# Mutating a minibinder against a *Mycobacterium tuberculosis* oxidoreductase

Target oxidoreductase: MPALLRGLARSGRDRSAFEVSCEVMVATGADDAELAAACTATRKQIAFYGSTPAYRKVLEQHGWGDLHPELHRLSKLGEWEAMGGLIDDEMLGAFAVVGPVDTIAGALRNRCEGVVDRVLPIFMAASQECINAALQDFRR

Starting binder: GREDLEDRFDFLEFELNMLMANKGFHFTPYEKDLIRRAKKVIKRIKEKLSPEELSDEEMREIERMLDELERLIRELVDELLERYGVYIR

Predicted complex (target, then binder):
Amino acid sequence: MPALLRGLARSGRDRSAFEVSCEVMVATGADDAELAAACTATRKQIAFYGSTPAYRKVLEQHGWGDLHPELHRLSKLGEWEAMGGLIDDEMLGAFAVVGPVDTIAGALRNRCEGVVDRVLPIFMAASQECINAALQDFRR
Amino acid sequence: GREDLEDRFDFLEFELNMLMANKGFHFTPYEKDLIRRAKKVIKRIKEKLSPEELSDEEMREIERMLDELERLIRELVDELLERYGVYIR
């Protein structure tokens, strides 16, 4: 199952210091408009990454390899809006955690529990108040 | 080969850009310095990759620059994890 969208697994020769962490894109909002804007911004980031040769293999592993040539072509033309439009909801959900602010902590746990120890959440578009609300279950 | 170096470069450049674009981060002076240094290395790698053909020595030089770029980005991520990372357990 695609639990990790971007991972930075740290493994050293000293196994006692081993900690697994990953960067996870989060699209969230306090209302529908803010959530939609976050999804749009996140789609653009996924599309940009998917346009690179390095990410082609990742797309192929999800069965979306046919998308890479079109993303690559559009990136050469600077058509960032069109590129984001190629990322549907299934692809968005595979590469990001998406939802209202009160759902984000649970979604991160569901996606990452048993897979990584720590997450660095990445918000492509969000107010600070929205970010704080989304992550409050992890704070003291 | 050259394609492998370019793939590695694309990945590292993308990672830095994503970290810089994160709306949740406020960078410390140290983190800003890491970013500045990483961006300089990125610029140099782009210049070294511009020729159509690269010698084995030029490829090794690019690989060393990619090692430095990765080190800078890894250090940045470690700093950000300490301040912004959330424990899943």

All structures and binding effects here are computed predictions, not laboratory measurements.

## 1. F14G

Q: In binder helix 1, F14 rests against target Q45, F48 and Y49. What happens without its side chain?

A: The mutation is predicted to be harmless, with no real gain, so the starting design stays. Glycine only grazes target Q45 and F48, while binder M18 reaches target M124. The ring apparently adds little overall.

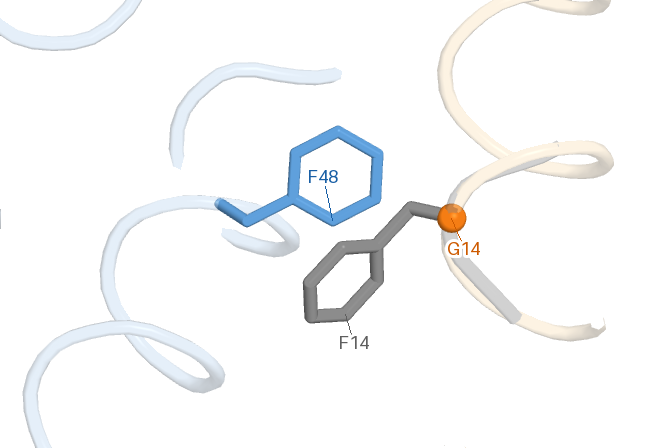
F14G beside target F48, with the old binder overlaid on the new pose (old side chain gray, new orange, target blue). Dashes in these pictures mark polar contacts in a single prediction; the text follows the consensus of the predictions, so the two can differ.

## 2. F14Y and N22F

Q: Binder F14 contacts target Q45, F48 and Y49, and loop residue N22 hydrogen-bonds to the target backbone at P121 and F123. How do F14Y and N22F fare?

A: The pair is predicted to be harmful and is dropped. Y14 bonds to the backbone of target Q45, and F22 meets target I122, F123 and I131. Phenylalanine cannot replace asparagine's hydrogen bonds, a plausible cost, though either mutation could be responsible.

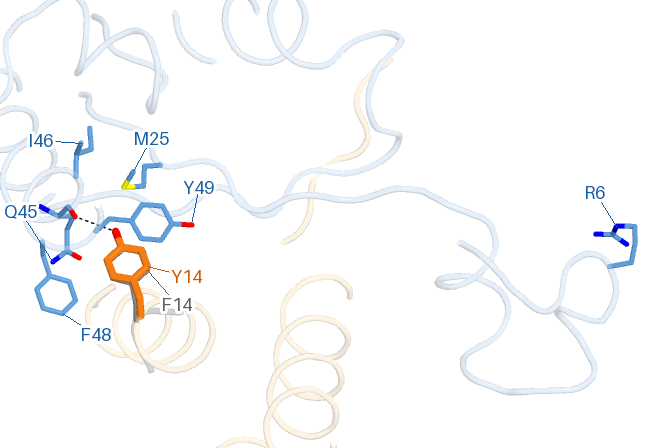
F14Y among target Q45, F48 and Y49.

## 3. D10Y and G24A

Q: Binder D10, in helix 1, skims target T52 and P53, while loop residue G24 skims target Q128 and I131. What do tyrosine and alanine do here?

A: Together they are predicted to be helpful, giving a new best design so far. Y10 lies against target P53 and A54, and A24 against target F123 and I131. Either may help by turning a glancing contact into nonpolar packing.

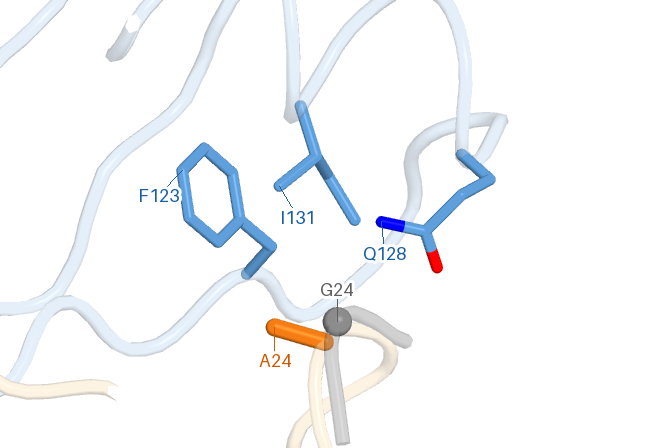
G24A near target F123, Q128 and I131.

## 4. V86L

Q: In the binder's terminal loop, V86 shares a backbone hydrogen bond with target V119 and touches V119 and F138. How does leucine compare?

A: It is predicted to be harmless but no better, so valine stays. Leucine keeps the backbone bond and contacts target P121, L135 and F138, apparently an even trade of hydrophobic contacts.

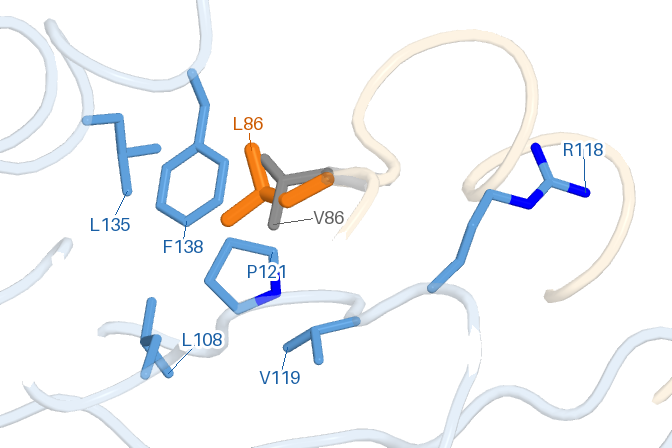
V86L with target V119, P121, L135 and F138.

## 5. N22M and Y87P

Q: Binder N22 bonds to the target backbone, while terminal-loop Y87 bonds to target E19 and leans on R118. What follows from N22M with Y87P?

A: This mutant is predicted to be harmful and is discarded. M22 touches target I122 and F123 without hydrogen bonds, P87 makes only faint contact, and binder K23 loses its backbone bond to target F123. The lost bonds may explain the decline.

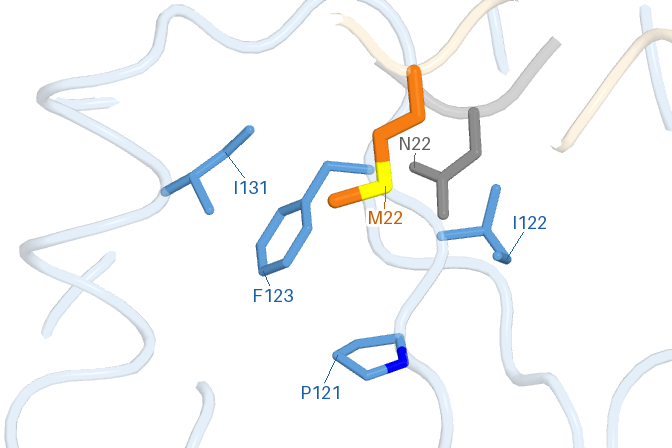
N22M beside target P121, I122 and F123.

## 6. Y10A and E15H

Q: In binder helix 1, Y10 covers target P53 and A54, and E15 forms a salt bridge with target R6 while lying close to E23. What if they become alanine and histidine?

A: The combination is predicted to be helpful and becomes the best design so far. A10 has no lasting contact, while H15 hydrogen-bonds to target E23. Replacing repulsion between acids with a hydrogen bond is a likely reason, although neither mutation is tested alone.

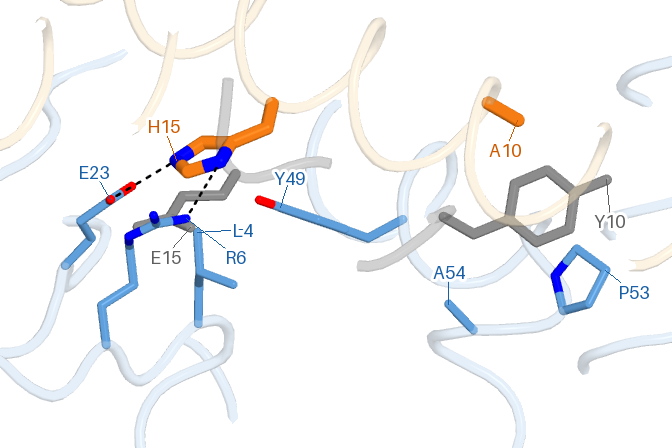
E15H and Y10A with target R6, E23, P53 and A54.

## 7. H15E and F25W

Q: Binder H15 bonds to target E23, and loop residue F25 sits against target L120 and I122. How does H15E fare alongside F25W?

A: The prediction is harmful, so neither is kept. W25 retains phenylalanine's partners, but E15 again faces the negative charge of target E23, and binder N22 loses its bonds to the target backbone. Both effects could contribute.

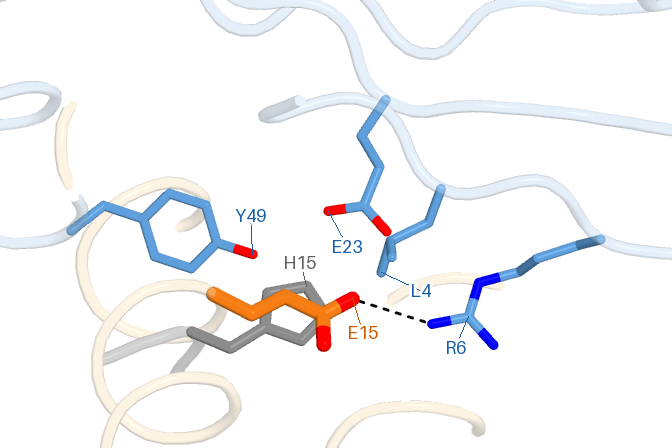
H15E near target L4, R6 and E23.

## 8. R74E and L80F

Q: In binder helix 3, R74 lies near the similarly charged target R6, and L80 touches target L120. What do R74E and L80F change?

A: They are predicted to be harmless, without enough gain to be kept. E74 and binder V77 contact target R10, which also forms a salt bridge with binder D78. F80 still meets target L120, while binder F25 leaves target I122. The contacts do not clearly explain the tie.

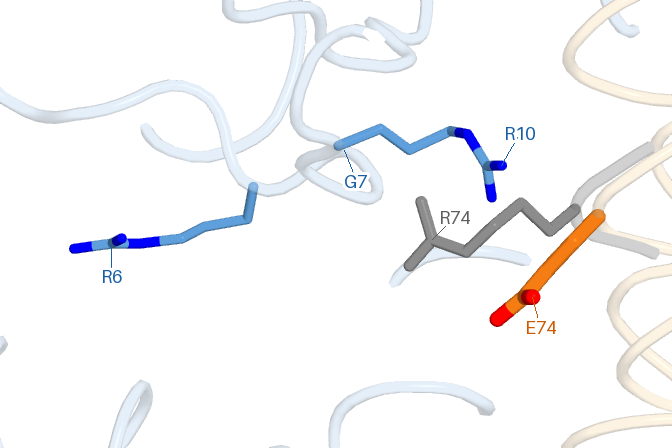
R74E beside target R6, G7 and R10.

## 9. F14Y and Y87K

Q: Binder F14 meets target Q45, F48 and Y49, while Y87 now touches target E19 and hydrogen-bonds to R118. What about F14Y with Y87K?

A: These mutations are predicted to be harmful and are set aside. Y14 adds a bond to target Q45, but K87 keeps only contact with target R118, and binder N22 loses its bond to target P121. Lysine beside arginine may also be unfavorable.

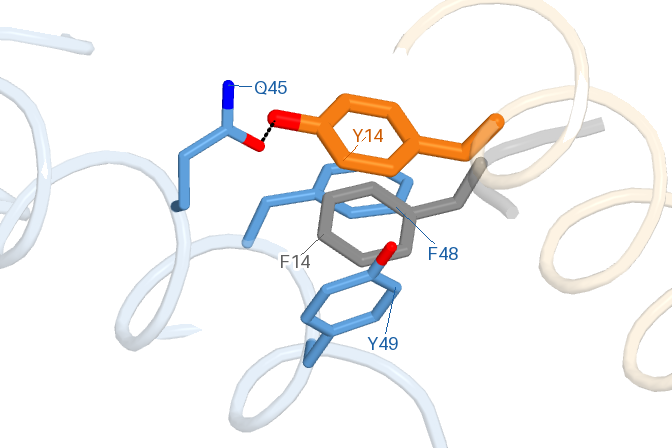
F14Y against target Q45, F48 and Y49.

## 10. G85W

Q: Binder G85, in the terminal loop, brushes target R118, V119 and L120. What does tryptophan do there?

A: It is predicted to be very harmful, so glycine stays. W85 contacts target R118, while binder Y87 loses its hydrogen bond to that residue. The loop may need glycine's small size or backbone freedom to lie along the target strand.

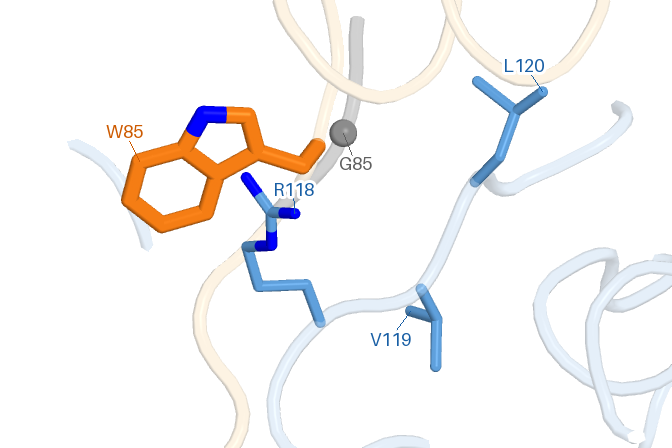
G85W beside target R118, V119 and L120.

## 11. F14V

Q: Binder F14 still faces target Q45, F48 and Y49. How does valine compare?

A: Valine is predicted to be helpful and joins the best design so far. It contacts target F48, Y49 and T52, while binder A10 reaches target T52 and binder M18 regains target M25. A compact side chain may let the helix settle better than a ring does, while supplying packing that glycine lacks.

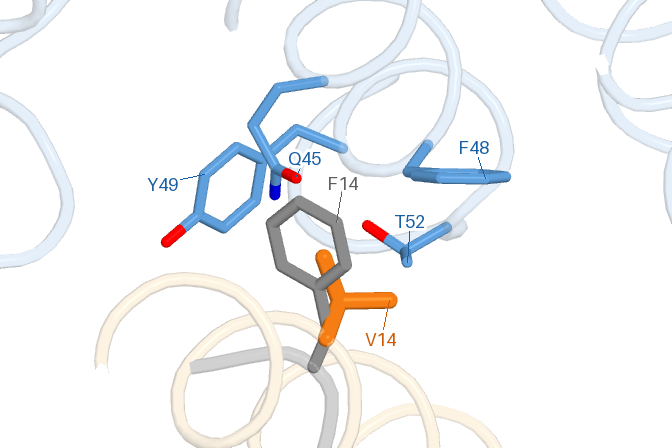
F14V with target F48, Y49 and T52.

## 12. K23W and D78Q

Q: Binder loop residue K23 shares a backbone bond with target F123 and touches F123 and A125; D78, in binder helix 3, has no consistent partner. What comes of K23W with D78Q?

A: The mutant is predicted to be very harmful and is rejected. W23 keeps the backbone bond and touches target A125 and A126, Q78 grazes target R13, and binder A24 loses target F123. Tryptophan may disturb the loop, but these modest shifts hardly explain so large a drop.

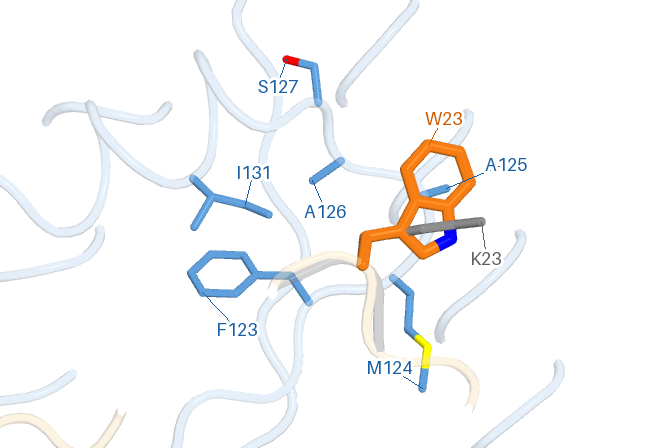
K23W near target F123, A125 and A126.

## 13. V14G and M18F

Q: In binder helix 1, V14 contacts target F48, Y49 and T52, and M18 contacts target M25, Q45, Y49 and I122. What if V14 shrinks to glycine while M18 becomes phenylalanine?

A: That exchange is predicted to be harmful and is not kept. G14 scarcely reaches target F48, F18 swaps target Y49 for M124, and binder N22 loses its bond to target P121. Lost valine packing, or a rigid ring displacing the loop, could be responsible.

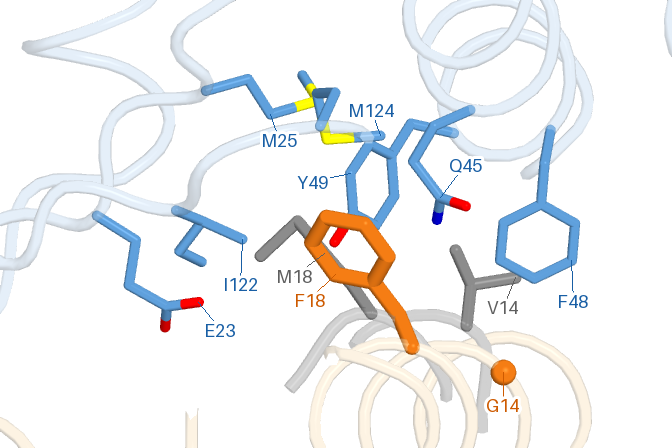
M18F and V14G among target M25, F48, I122 and M124.

## 14. F11M and V86L

Q: Binder F11, in helix 1, touches target Y49 and A54, and binder V86 touches target V119 and F138. How do methionine and leucine fare in their places?

A: The pair is predicted to be harmless, leaving the best design so far unchanged. M11 adds target T52 and Y55, and L86 again reaches target P121 and L135. Binder L81 and I88 shed contacts, perhaps offsetting these gains.

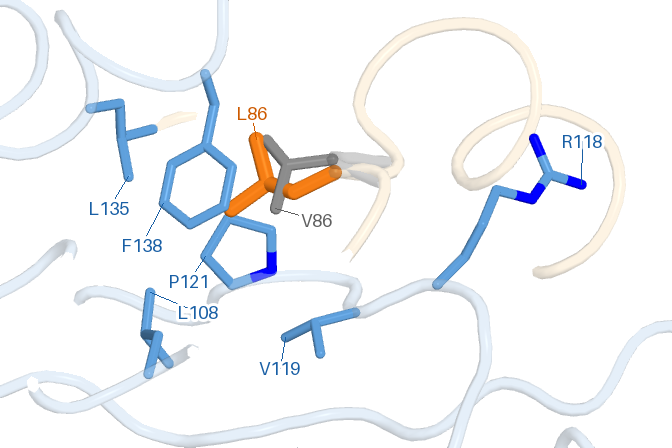
V86L among target L108, P121, L135 and F138.

## 15. I88R

Q: In the binder's terminal loop, I88 nestles among target L108, R109, C112, E113, V119 and F138, sharing a backbone bond with D117. What happens with arginine?

A: I88R is predicted to be harmful, so isoleucine remains. Arginine forms a salt bridge with target D117, bonds to the V116 backbone and touches E113. These probably cannot repay the lost hydrophobic contacts and original backbone bond.

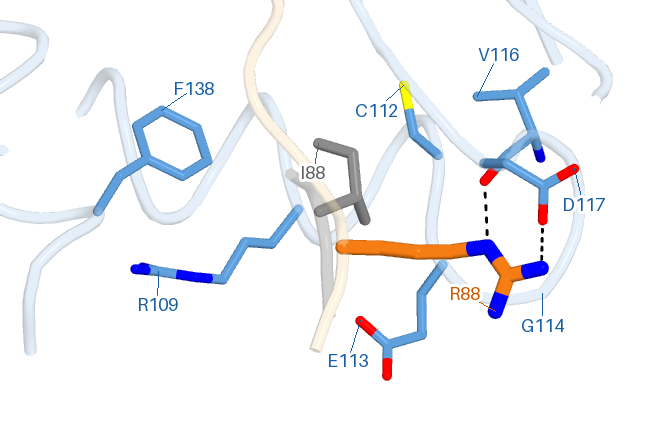
I88R beside target E113, V116 and D117.

## 16. R74S and V77N

Q: In binder helix 3, R74 now has no stable partner, and V77 lightly touches target E23 and L120. What do serine and asparagine bring?

A: They are predicted to be harmless but no improvement, and are not carried forward. S74 stays unengaged and N77 hydrogen-bonds to target E23. Binder L80 and L81 lose target L120, which may cancel the benefit.

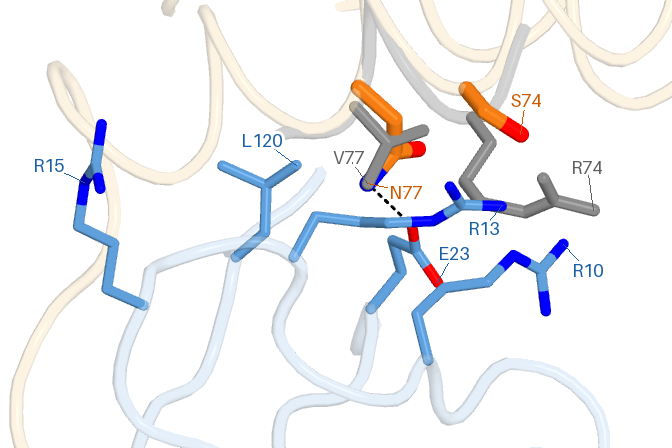
V77N and R74S with target R10, E23 and L120.

## What the target wants from a binder

The best design overall is mutant 11, carrying D10A, F14V, E15H and G24A, which together are predicted to be very helpful relative to the start.

Final binder: GREDLEDRFAFLEVHLNMLMANKAFHFTPYEKDLIRRAKKVIKRIKEKLSPEELSDEEMREIERMLDELERLIRELVDELLERYGVYIR

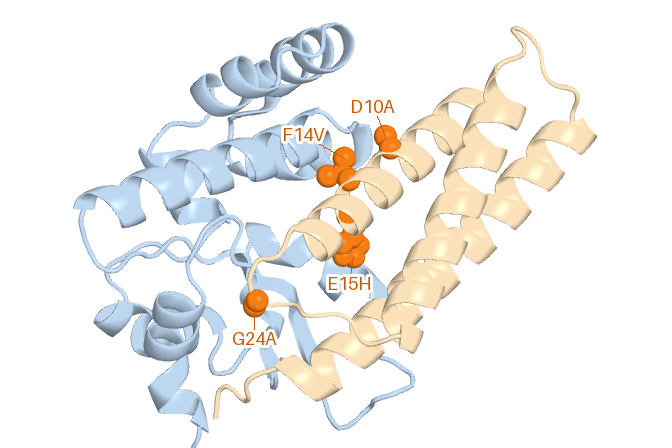
The final complex, with the target pale blue, the binder pale orange and the mutated side chains as orange spheres.

On binder helix 1, the predictions favor a compact hydrophobic residue at 14, against target F48, Y49 and T52; valine there is the only gain isolated by a single mutation. Paired mutations suggest a hydrogen-bonding partner for target E23 at 15, rather than an acid, and a flexible nonpolar residue at 18.

In the following binder loop, they favor asparagine at 22, bonded to the target backbone: every mutant losing its bond to target P121 fares worse, although each carries two mutations. The backbone bond from binder K23, a small nonpolar residue at 24 and the ring at 25 complete this patch.

Near the binder's end, L80 and L81 cover target L120, and binder E82 pairs with target R118. The predictions favor glycine at 85, valine or leucine at 86, probably tyrosine at 87, and hydrophobic isoleucine at 88. They argue against bulk at 85, arginine at 88 and, less certainly, tryptophan at 23. Across these mutants, a new polar contact bought at the expense of existing packing is no guarantee of better predicted binding.